Mutating a nanobody against a dienelactone hydrolase domain-containing protein

The target was a dienelactone hydrolase domain-containing protein from Eumetazoa.

Target sequence, possibly a single domain: MVGVTGFGMGGALSLAAGALLQDGVDAIAPFYGIPDEKLCNVSTIKCPVQCHFGALDDMVGFSSRKDAEKLEEKLKAGKVDYEMNIYDGAAHAFTNGIGPNYNTDSCHLALERLFTFMNKSLVE

Starting nanobody, numbered sequentially rather than by an antibody scheme: EVQLVESGGGQVETGGSLRLSCQASGSGFSEYNLAWFRQRPGKEREFVATIYAINYLPTYGSSVKGRFTISRDNAKSTVYLQMNSLKPEDTAVYYCYADSPFFESWGQGTQVTVSS

The predicted pose of the binder on its target:
């Protein structure tokens, strides 16, 4: 079984992998990145998706709160098994420990959720 | 960590063109996902264009589609933004952005000013 996670543009690509390689991906956990509609249709994803976004993310058109809400609407419309986590106080790239937006509490919580999700989705 | 240095900004009249460059230091450029973002006066930073490492597929924000072109030259460790048919609304600081599964990096930005 194969799980895919990624951060920023890696997050966007993790969703694209789920949509384009359906049989090859068994769980997806994108962090603060959403693929362009021309690249793929996220509503076609067949595996579980655990999303992670910062409530203060200001990258409009890519990973802002409004963009995450639009992503959730598409996942809902496709009846995708998804979980949407939006972290109060966290901005874009909140898991990057050397970046200006690192948020220790949100990062630790998100990584705990990621580990639990992947263990459940890839072992069961 | 990779350092990103933008160049090519400046003043241009409406309808004009500029080409932005962003050179990366360090190794592994061919594995980076690359993007341009901009911050217009008084606005949040917004997506302009991206070019993915996996298939080099370019994507664009709706306000620049058809006018801007992103490209990459892995041999020169450089990503470009060709900006044509410039409008006053394109006035912004333009930022180069690179990431991989393990790091994300931003340039310091280059100012583009489009005069009426």
């Amino acid at each position: 079984m194969v799980g895919v996670t990624g951060f920023g543009m890696g997050g966007a690509l993790s969703l694209a992998a789920g949509a384009l390689l359906q049989d090859g991906v068994d769980a997806i956990a994108p962090f603060y990145g959403i693929p362009d509609e021309k690249l793929c249709n996220v509503s076609t994803i067949k595996c579980p998706v655990q999303c992670h976004f910062g409530a203060l993310d200001d990258m409009v058109g890519f990973s802002s709160r409004k963009d995450a809400e639009k992503l959730e609407e598409k996942l809902k419309a496709g009846k995708v098994d998804y979980e949407m986590n939006i972290y109060d106080g966290a901005a874009h790239a909140f898991t990057n420990g050397i970046g200006p937006n690192y948020n220790t509490d949100s990062c630790h919580l998100a990584l705990e959720r990621l580990f639990t999700f992947m263990n459940k989705s890839l072992v069961e | 960590e990779v350092q990103l240095v933008e160049s090519g900004g400046g003043q241009v009249e409406t309808g004009g063109s500029l080409r932005l460059s962003c050179q990366a230091s360090g190794s592994g450029f061919s594995e980076y996902n690359l993007a341009w973002f901009r911050q217009r006066p008084g606005k949040e930073r917004e997506f302009v264009a991206t070019i993915y490492a996996i298939n080099y597929l370019p994507t664009y924000g709706s306000s620049v589609k058809g006018r801007f072109t992103i490209s990459r030259d892995n041999a020169k460790s450089t990503v470009y933004l060709q900006m044509n048919s410039l409008k006053p609304e394109d006035t912004a600081v333009y930022y180069c952005y690179a990431d991989s599964p393990f790091f994300e990096s931003w340039g310091q930005g280059t100012q583009v000013t489009v005069s009426s």

The structures and binding effects described here were all computed, and none was measured.

The first mutant combined Y52F and D99L in the binder. Y52 in CDR2 had rested against target M9 and L13, while D99 in CDR3 had touched M9 and hydrogen-bonded to its backbone. Predicted binding was weaker, so the starting design remained the baseline. No reliable bound arrangement emerged. Leucine's side chain cannot make that hydrogen bond, a plausible cost, although losing the tyrosine hydroxyl may also have mattered.

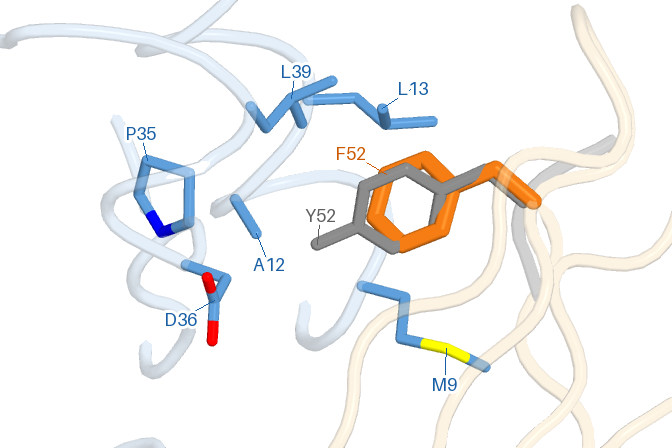
Y52F is overlaid on the earlier pose near target M9, L13 and L39, with the old side chain gray, the new one orange and target residues blue. Throughout, dashed lines are the polar contacts of just the one model drawn; a bond that most other predictions lack is treated as absent in the text.

N33R and Y97T changed binder residues in CDR1 and CDR3 that both lay against target M9. The pair was predicted to be harmful. The mutant could not be placed with confidence, but a long, charged arginine may have crowded the methionine, or the short threonine may have left it poorly covered.

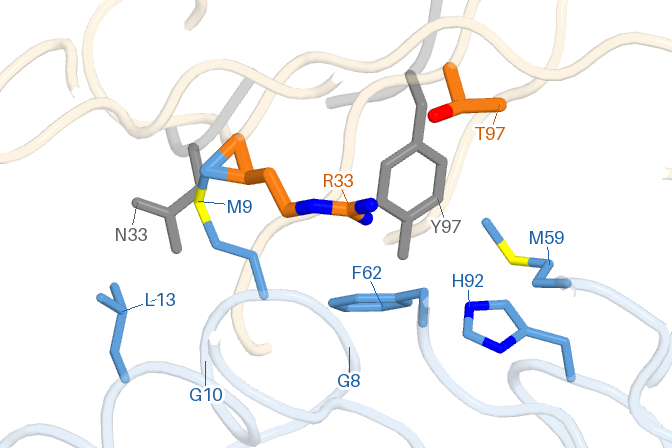
N33R and Y97T are shown with target residues including M9, L13 and H92.

Next came T59V with Y97L. The binder's T59, in CDR2, had touched target D36, and Y97 had met target M9. The modelled interaction got weaker, and its geometry was uncertain. Valine removed a hydroxyl near an acidic residue, while leucine lacked both the ring and the hydroxyl of tyrosine. Either change could have been responsible.

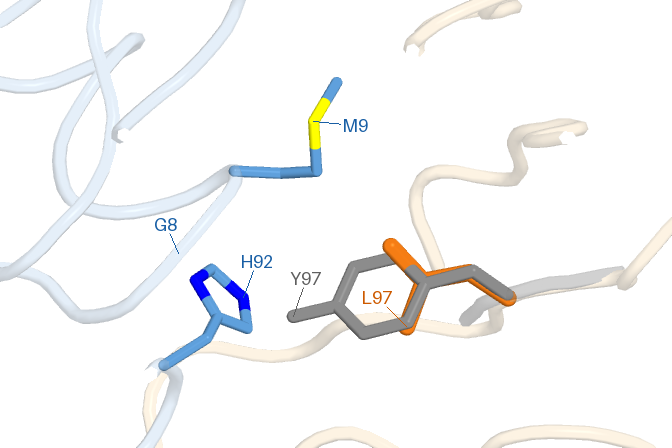
Y97L is shown with target G8, M9 and H92.

Y97T and D99G shortened two CDR3 side chains that contacted target M9, including the aspartate bonded to its backbone. Predicted binding weakened, with no dependable structure to inspect. The mutations probably stripped away packing around the methionine, and glycine may also have loosened the loop.

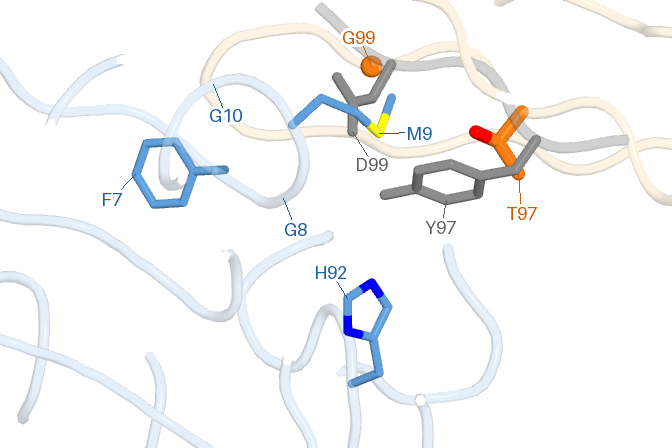
D99G and Y97T appear with target residues including F7, M9 and H92.

L34F and A35F put adjacent phenylalanines into CDR1, where L34 had only grazed target M9 and A35 had sat against it. This mutant was predicted to bind more weakly, and its placement was unresolved. A site where alanine already reached the target may have had no room for a ring, though F34 could also have disturbed the nanobody itself.

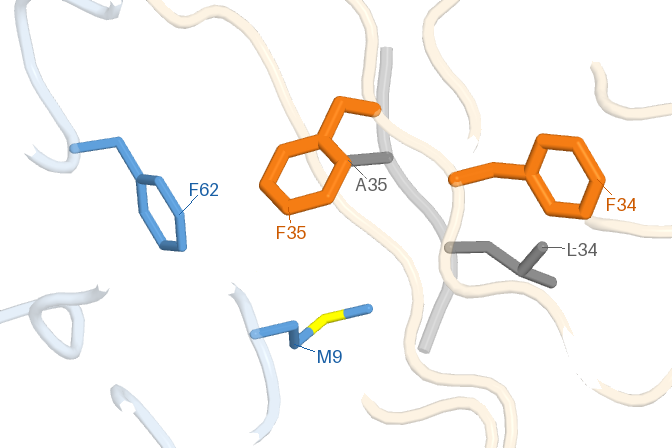
A35F and L34F are drawn beside target M9 and F62.

L34V was then paired with Y56S in CDR2. The binder's L34 had made marginal contact with target M9, and Y56 had no consistent partner. Together the mutations were predicted to be helpful, and both entered the baseline. V34 still only brushed M9 and S56 made no lasting contact, but binder T50 now leaned on the methionine. This suggested an indirect adjustment of the binding surface, which could not be assigned to either mutation alone.

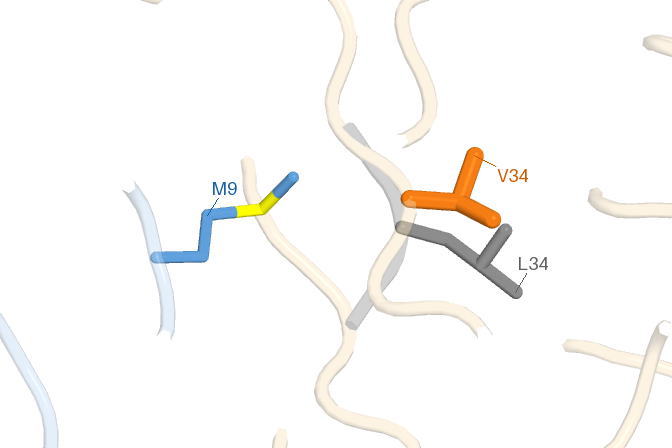
L34V is shown beside target M9.

On this baseline, A35L enlarged the binder's alanine next to target M9, and T59N replaced a threonine that now touched target D36 and L39. The modelled interaction became much weaker, and no trustworthy complex was obtained. As with phenylalanine, crowding at position 35 was a reasonable inference, although asparagine may also have fitted its site poorly.

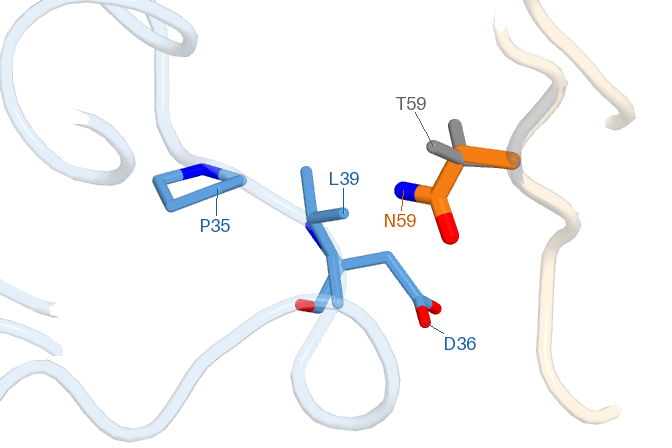
T59N is overlaid on the earlier pose with target P35, D36 and L39.

P101D and E104D placed two aspartates in CDR3. P101 had lacked a steady contact, and E104 had only skimmed target H92, A93 and N96. Predicted binding was stronger, and the pair was carried forward. D104 hydrogen-bonded to target N96, while D101 lightly touched target F7. Between them, binder F102 settled against F7 and binder F103 against target I98. The shorter acid may have suited the hydrogen bond, and removing proline may have let the loop present its hydrophobic side chains.

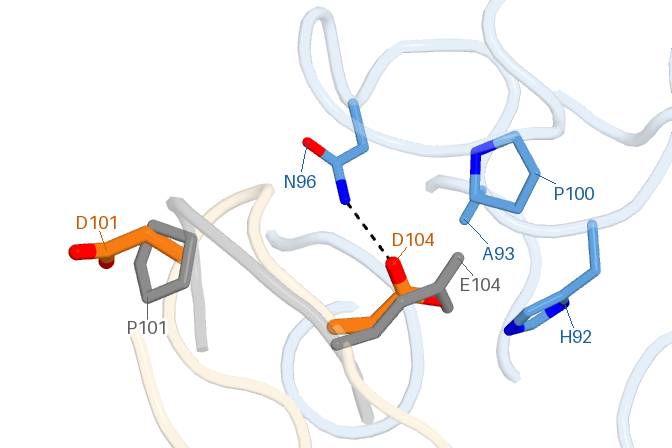
E104D and P101D appear with target H92, A93, N96 and P100.

Y52R and F103I replaced two aromatic binder residues, the first lying on target M9 and L13 and the second on target I98. The combination was predicted to be very harmful. Its contacts could not be established. Placing arginine's charge against a hydrophobic patch on the target helix was a likely penalty, but a contribution from isoleucine could not be excluded.

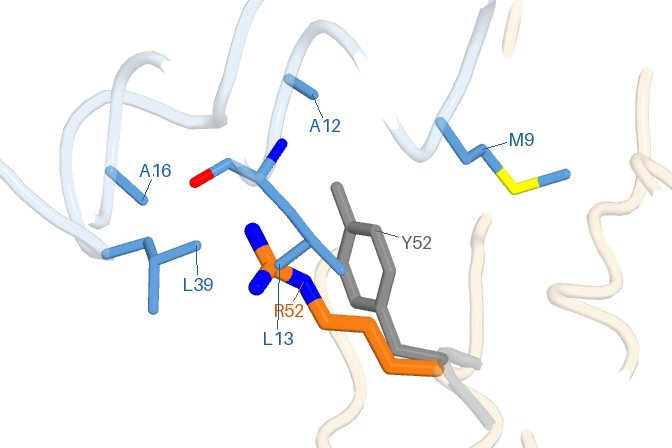
Y52R is overlaid on the earlier pose near target M9, A12, L13, A16 and L39.

The next mutant carried V34T and L57I. Binder V34 had been at the fringe of target M9, and L57 in CDR2 had packed against target L39. Predicted binding was much weaker. T34 kept the faint contact, while I57 now scarcely reached L39. Moving the side-chain branch closer to the backbone may have spoiled that packing, and the polar threonine may have been less comfortable than valine within the nanobody.

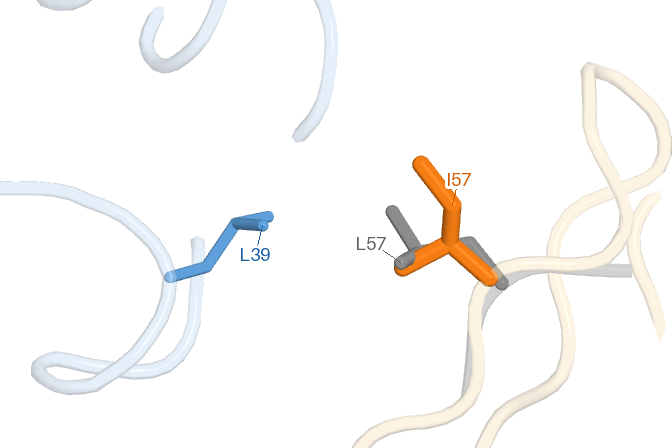
L57I is drawn with target L39.

A35V and T59V introduced valines where the binder had touched target M9 and D36, respectively. The modelled interaction got far weaker, leaving no credible pose. Even modest growth at position 35 may have been too much. However, T59V had also appeared in an earlier weakened mutant, so losing the hydroxyl near D36 was another candidate.

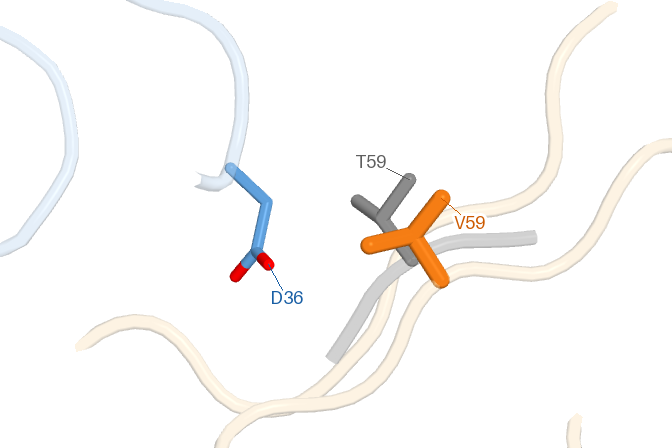
T59V is shown next to target D36.

T59S trimmed the binder residue resting on target D36, while F102I replaced the CDR3 ring lying against target F7. These mutations were predicted to be helpful and joined the baseline. S59 only grazed D36, and I102 retained the packing on F7, so an aromatic ring was apparently unnecessary there. Serine preserved a hydroxyl with less bulk, but the contacts alone did not explain the gain.

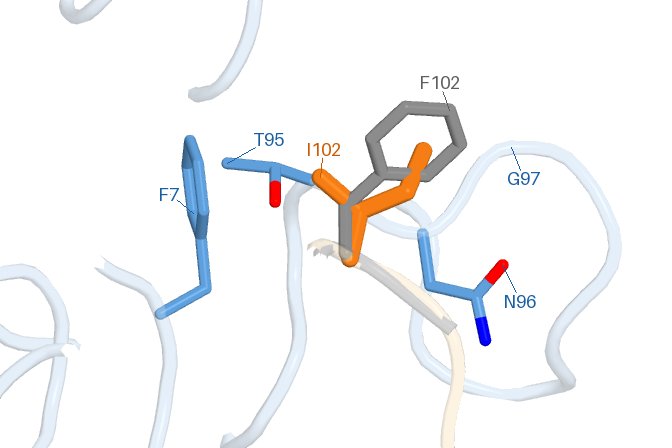
F102I appears with target F7, T95, N96 and G97.

N33H and F103L altered the binder's contacts with target M9 and I98, respectively. Predicted binding was about the same, and the baseline was kept. H33 still lay against M9, and L103 against I98. Histidine apparently fitted the asparagine's site, and leucine probably supplied enough hydrophobic surface to stand in for phenylalanine.

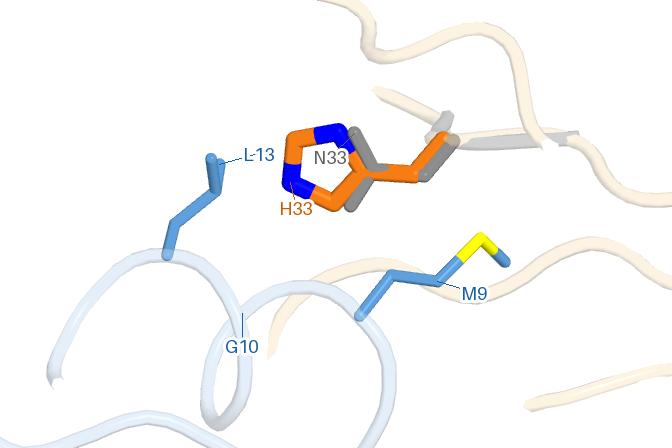
N33H is shown with target M9, G10 and L13.

F103L was next combined with A53S. Binder F103 had contacted target I98, whereas A53 in CDR2 had no regular partner. The pair was predicted to be harmless but brought no gain and was not retained. L103 again met I98, and S53 stayed out of steady contact, which probably explained why its hydroxyl made little difference.

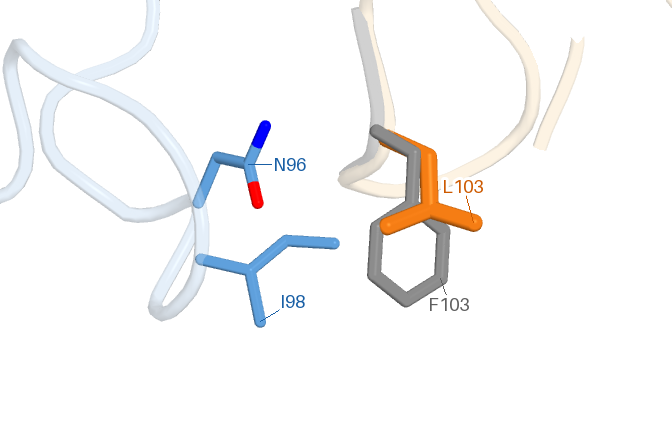
F103L is drawn beside target N96 and I98.

Another mutant joined N55G, at a CDR2 position without a stable target contact, to F103L, at the binder position facing target I98. The modelled interaction was essentially unchanged, and the baseline stood. G55 remained unengaged, L103 kept its packing, and binder I102 gained a backbone hydrogen bond to target N96. That bond brought no evident net benefit, perhaps because such bonds replace ones made with water.

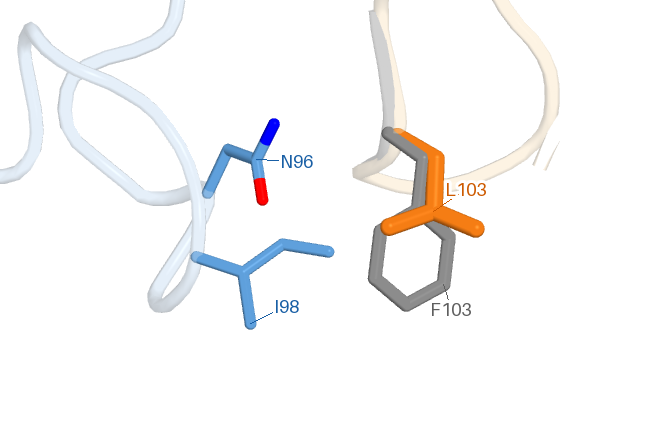
F103L appears with target N96 and I98.

N33H was then tried with P58T. The binder's N33 had adjoined target M9, while P58 in CDR2 had made no persistent contact. Predicted binding held level, and neither mutation was adopted. H33 maintained the methionine contact and T58 found no partner, suggesting that proline's rigidity was dispensable here.

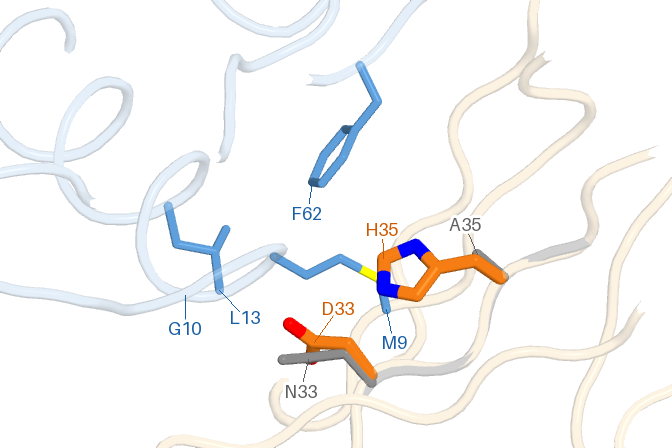
N33D and A35H are overlaid on the earlier pose with target M9, G10, L13 and F62.



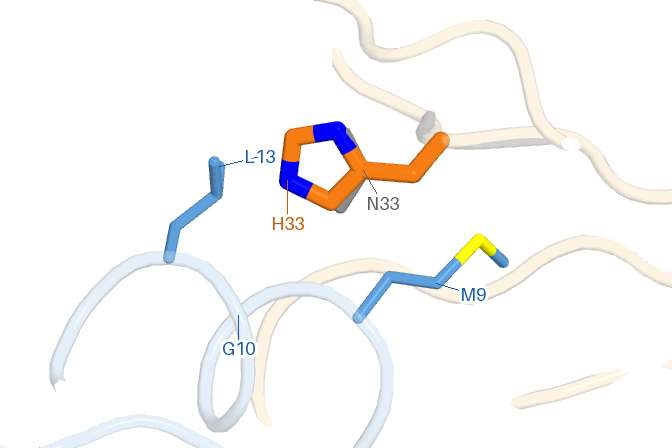
N33H is drawn with target M9, G10 and L13.

N33H and N55G were also combined, changing one binder asparagine beside target M9 and another with no steady contact. They were predicted to be harmless, without displacing the baseline. H33 packed against M9 and G55 stayed unengaged, consistent with the tolerance each had shown in other pairings.

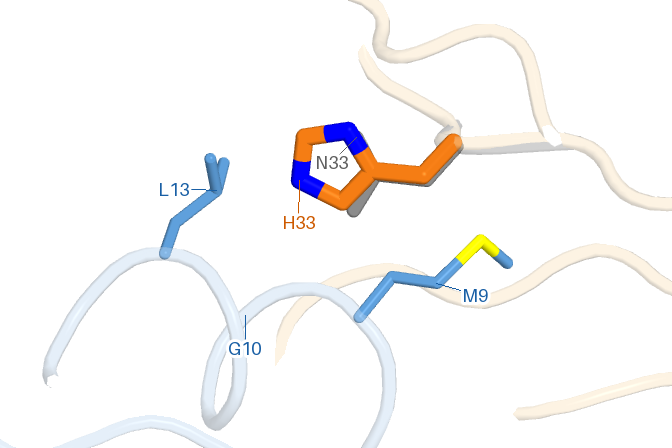
N33H appears beside target M9, G10 and L13.

Y97K and I102M both changed CDR3. In this baseline, Y97 had packed against target M9 and M59 and hydrogen-bonded to target H92, while I102 had touched target F7. The modelled interaction got weaker. K97 kept the M9 contact and the bond to H92 but lost M59, which binder R45 now touched, and M102 still met F7. Flexible lysine probably filled the space less well than the ring, although methionine's flexibility may have added a cost.

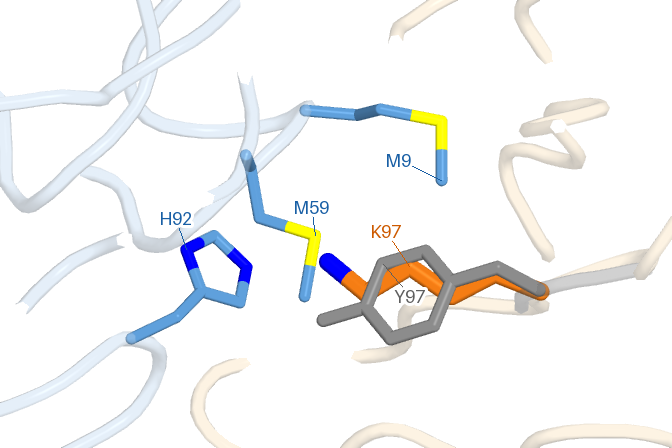
Y97K is shown with target M9, M59 and H92.

The best design carried L34V, Y56S, T59S, P101D, F102I and E104D. Its predicted binding was far stronger than that of the start, and its interface was modelled with moderate confidence.

Final sequence: EVQLVESGGGQVETGGSLRLSCQASGSGFSEYNVAWFRQRPGKEREFVATIYAINSLPSYGSSVKGRFTISRDNAKSTVYLQMNSLKPEDTAVYYCYADSDIFDSWGQGTQVTVSS

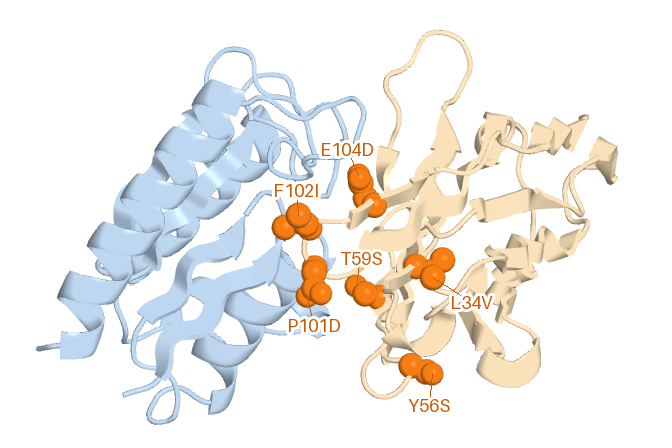
The final complex is shown with the target pale blue, the binder pale orange and side chains that differ from the start as orange spheres.

Overall, the predictions favored a binder that surrounded target M9 with N33, A35, Y52, Y97 and D99. The preferred pattern was a small residue at 35, tyrosines at 52 and 97, and an aspartate at 99 to bond with the target backbone, with asparagine or histidine at 33. Binder framework residues F37, E44, R45, F47 and W106 held the target loop from D58 to F62 through packing, backbone hydrogen bonds and a salt bridge from R45 to D58, though none was mutated.

Elsewhere on the binder, the predictions favored leucine at 57 against target L39, a small hydroxyl-bearing residue at 59 near target D36, hydrophobic residues at 102 and 103 against target F7 and I98, and aspartate at 104 for target N96. They disfavored mutants that enlarged 35, put a charge at 33 or 52, or replaced Y97 or D99. Because the mutations came in pairs, these preferences remained inferences about the individual positions.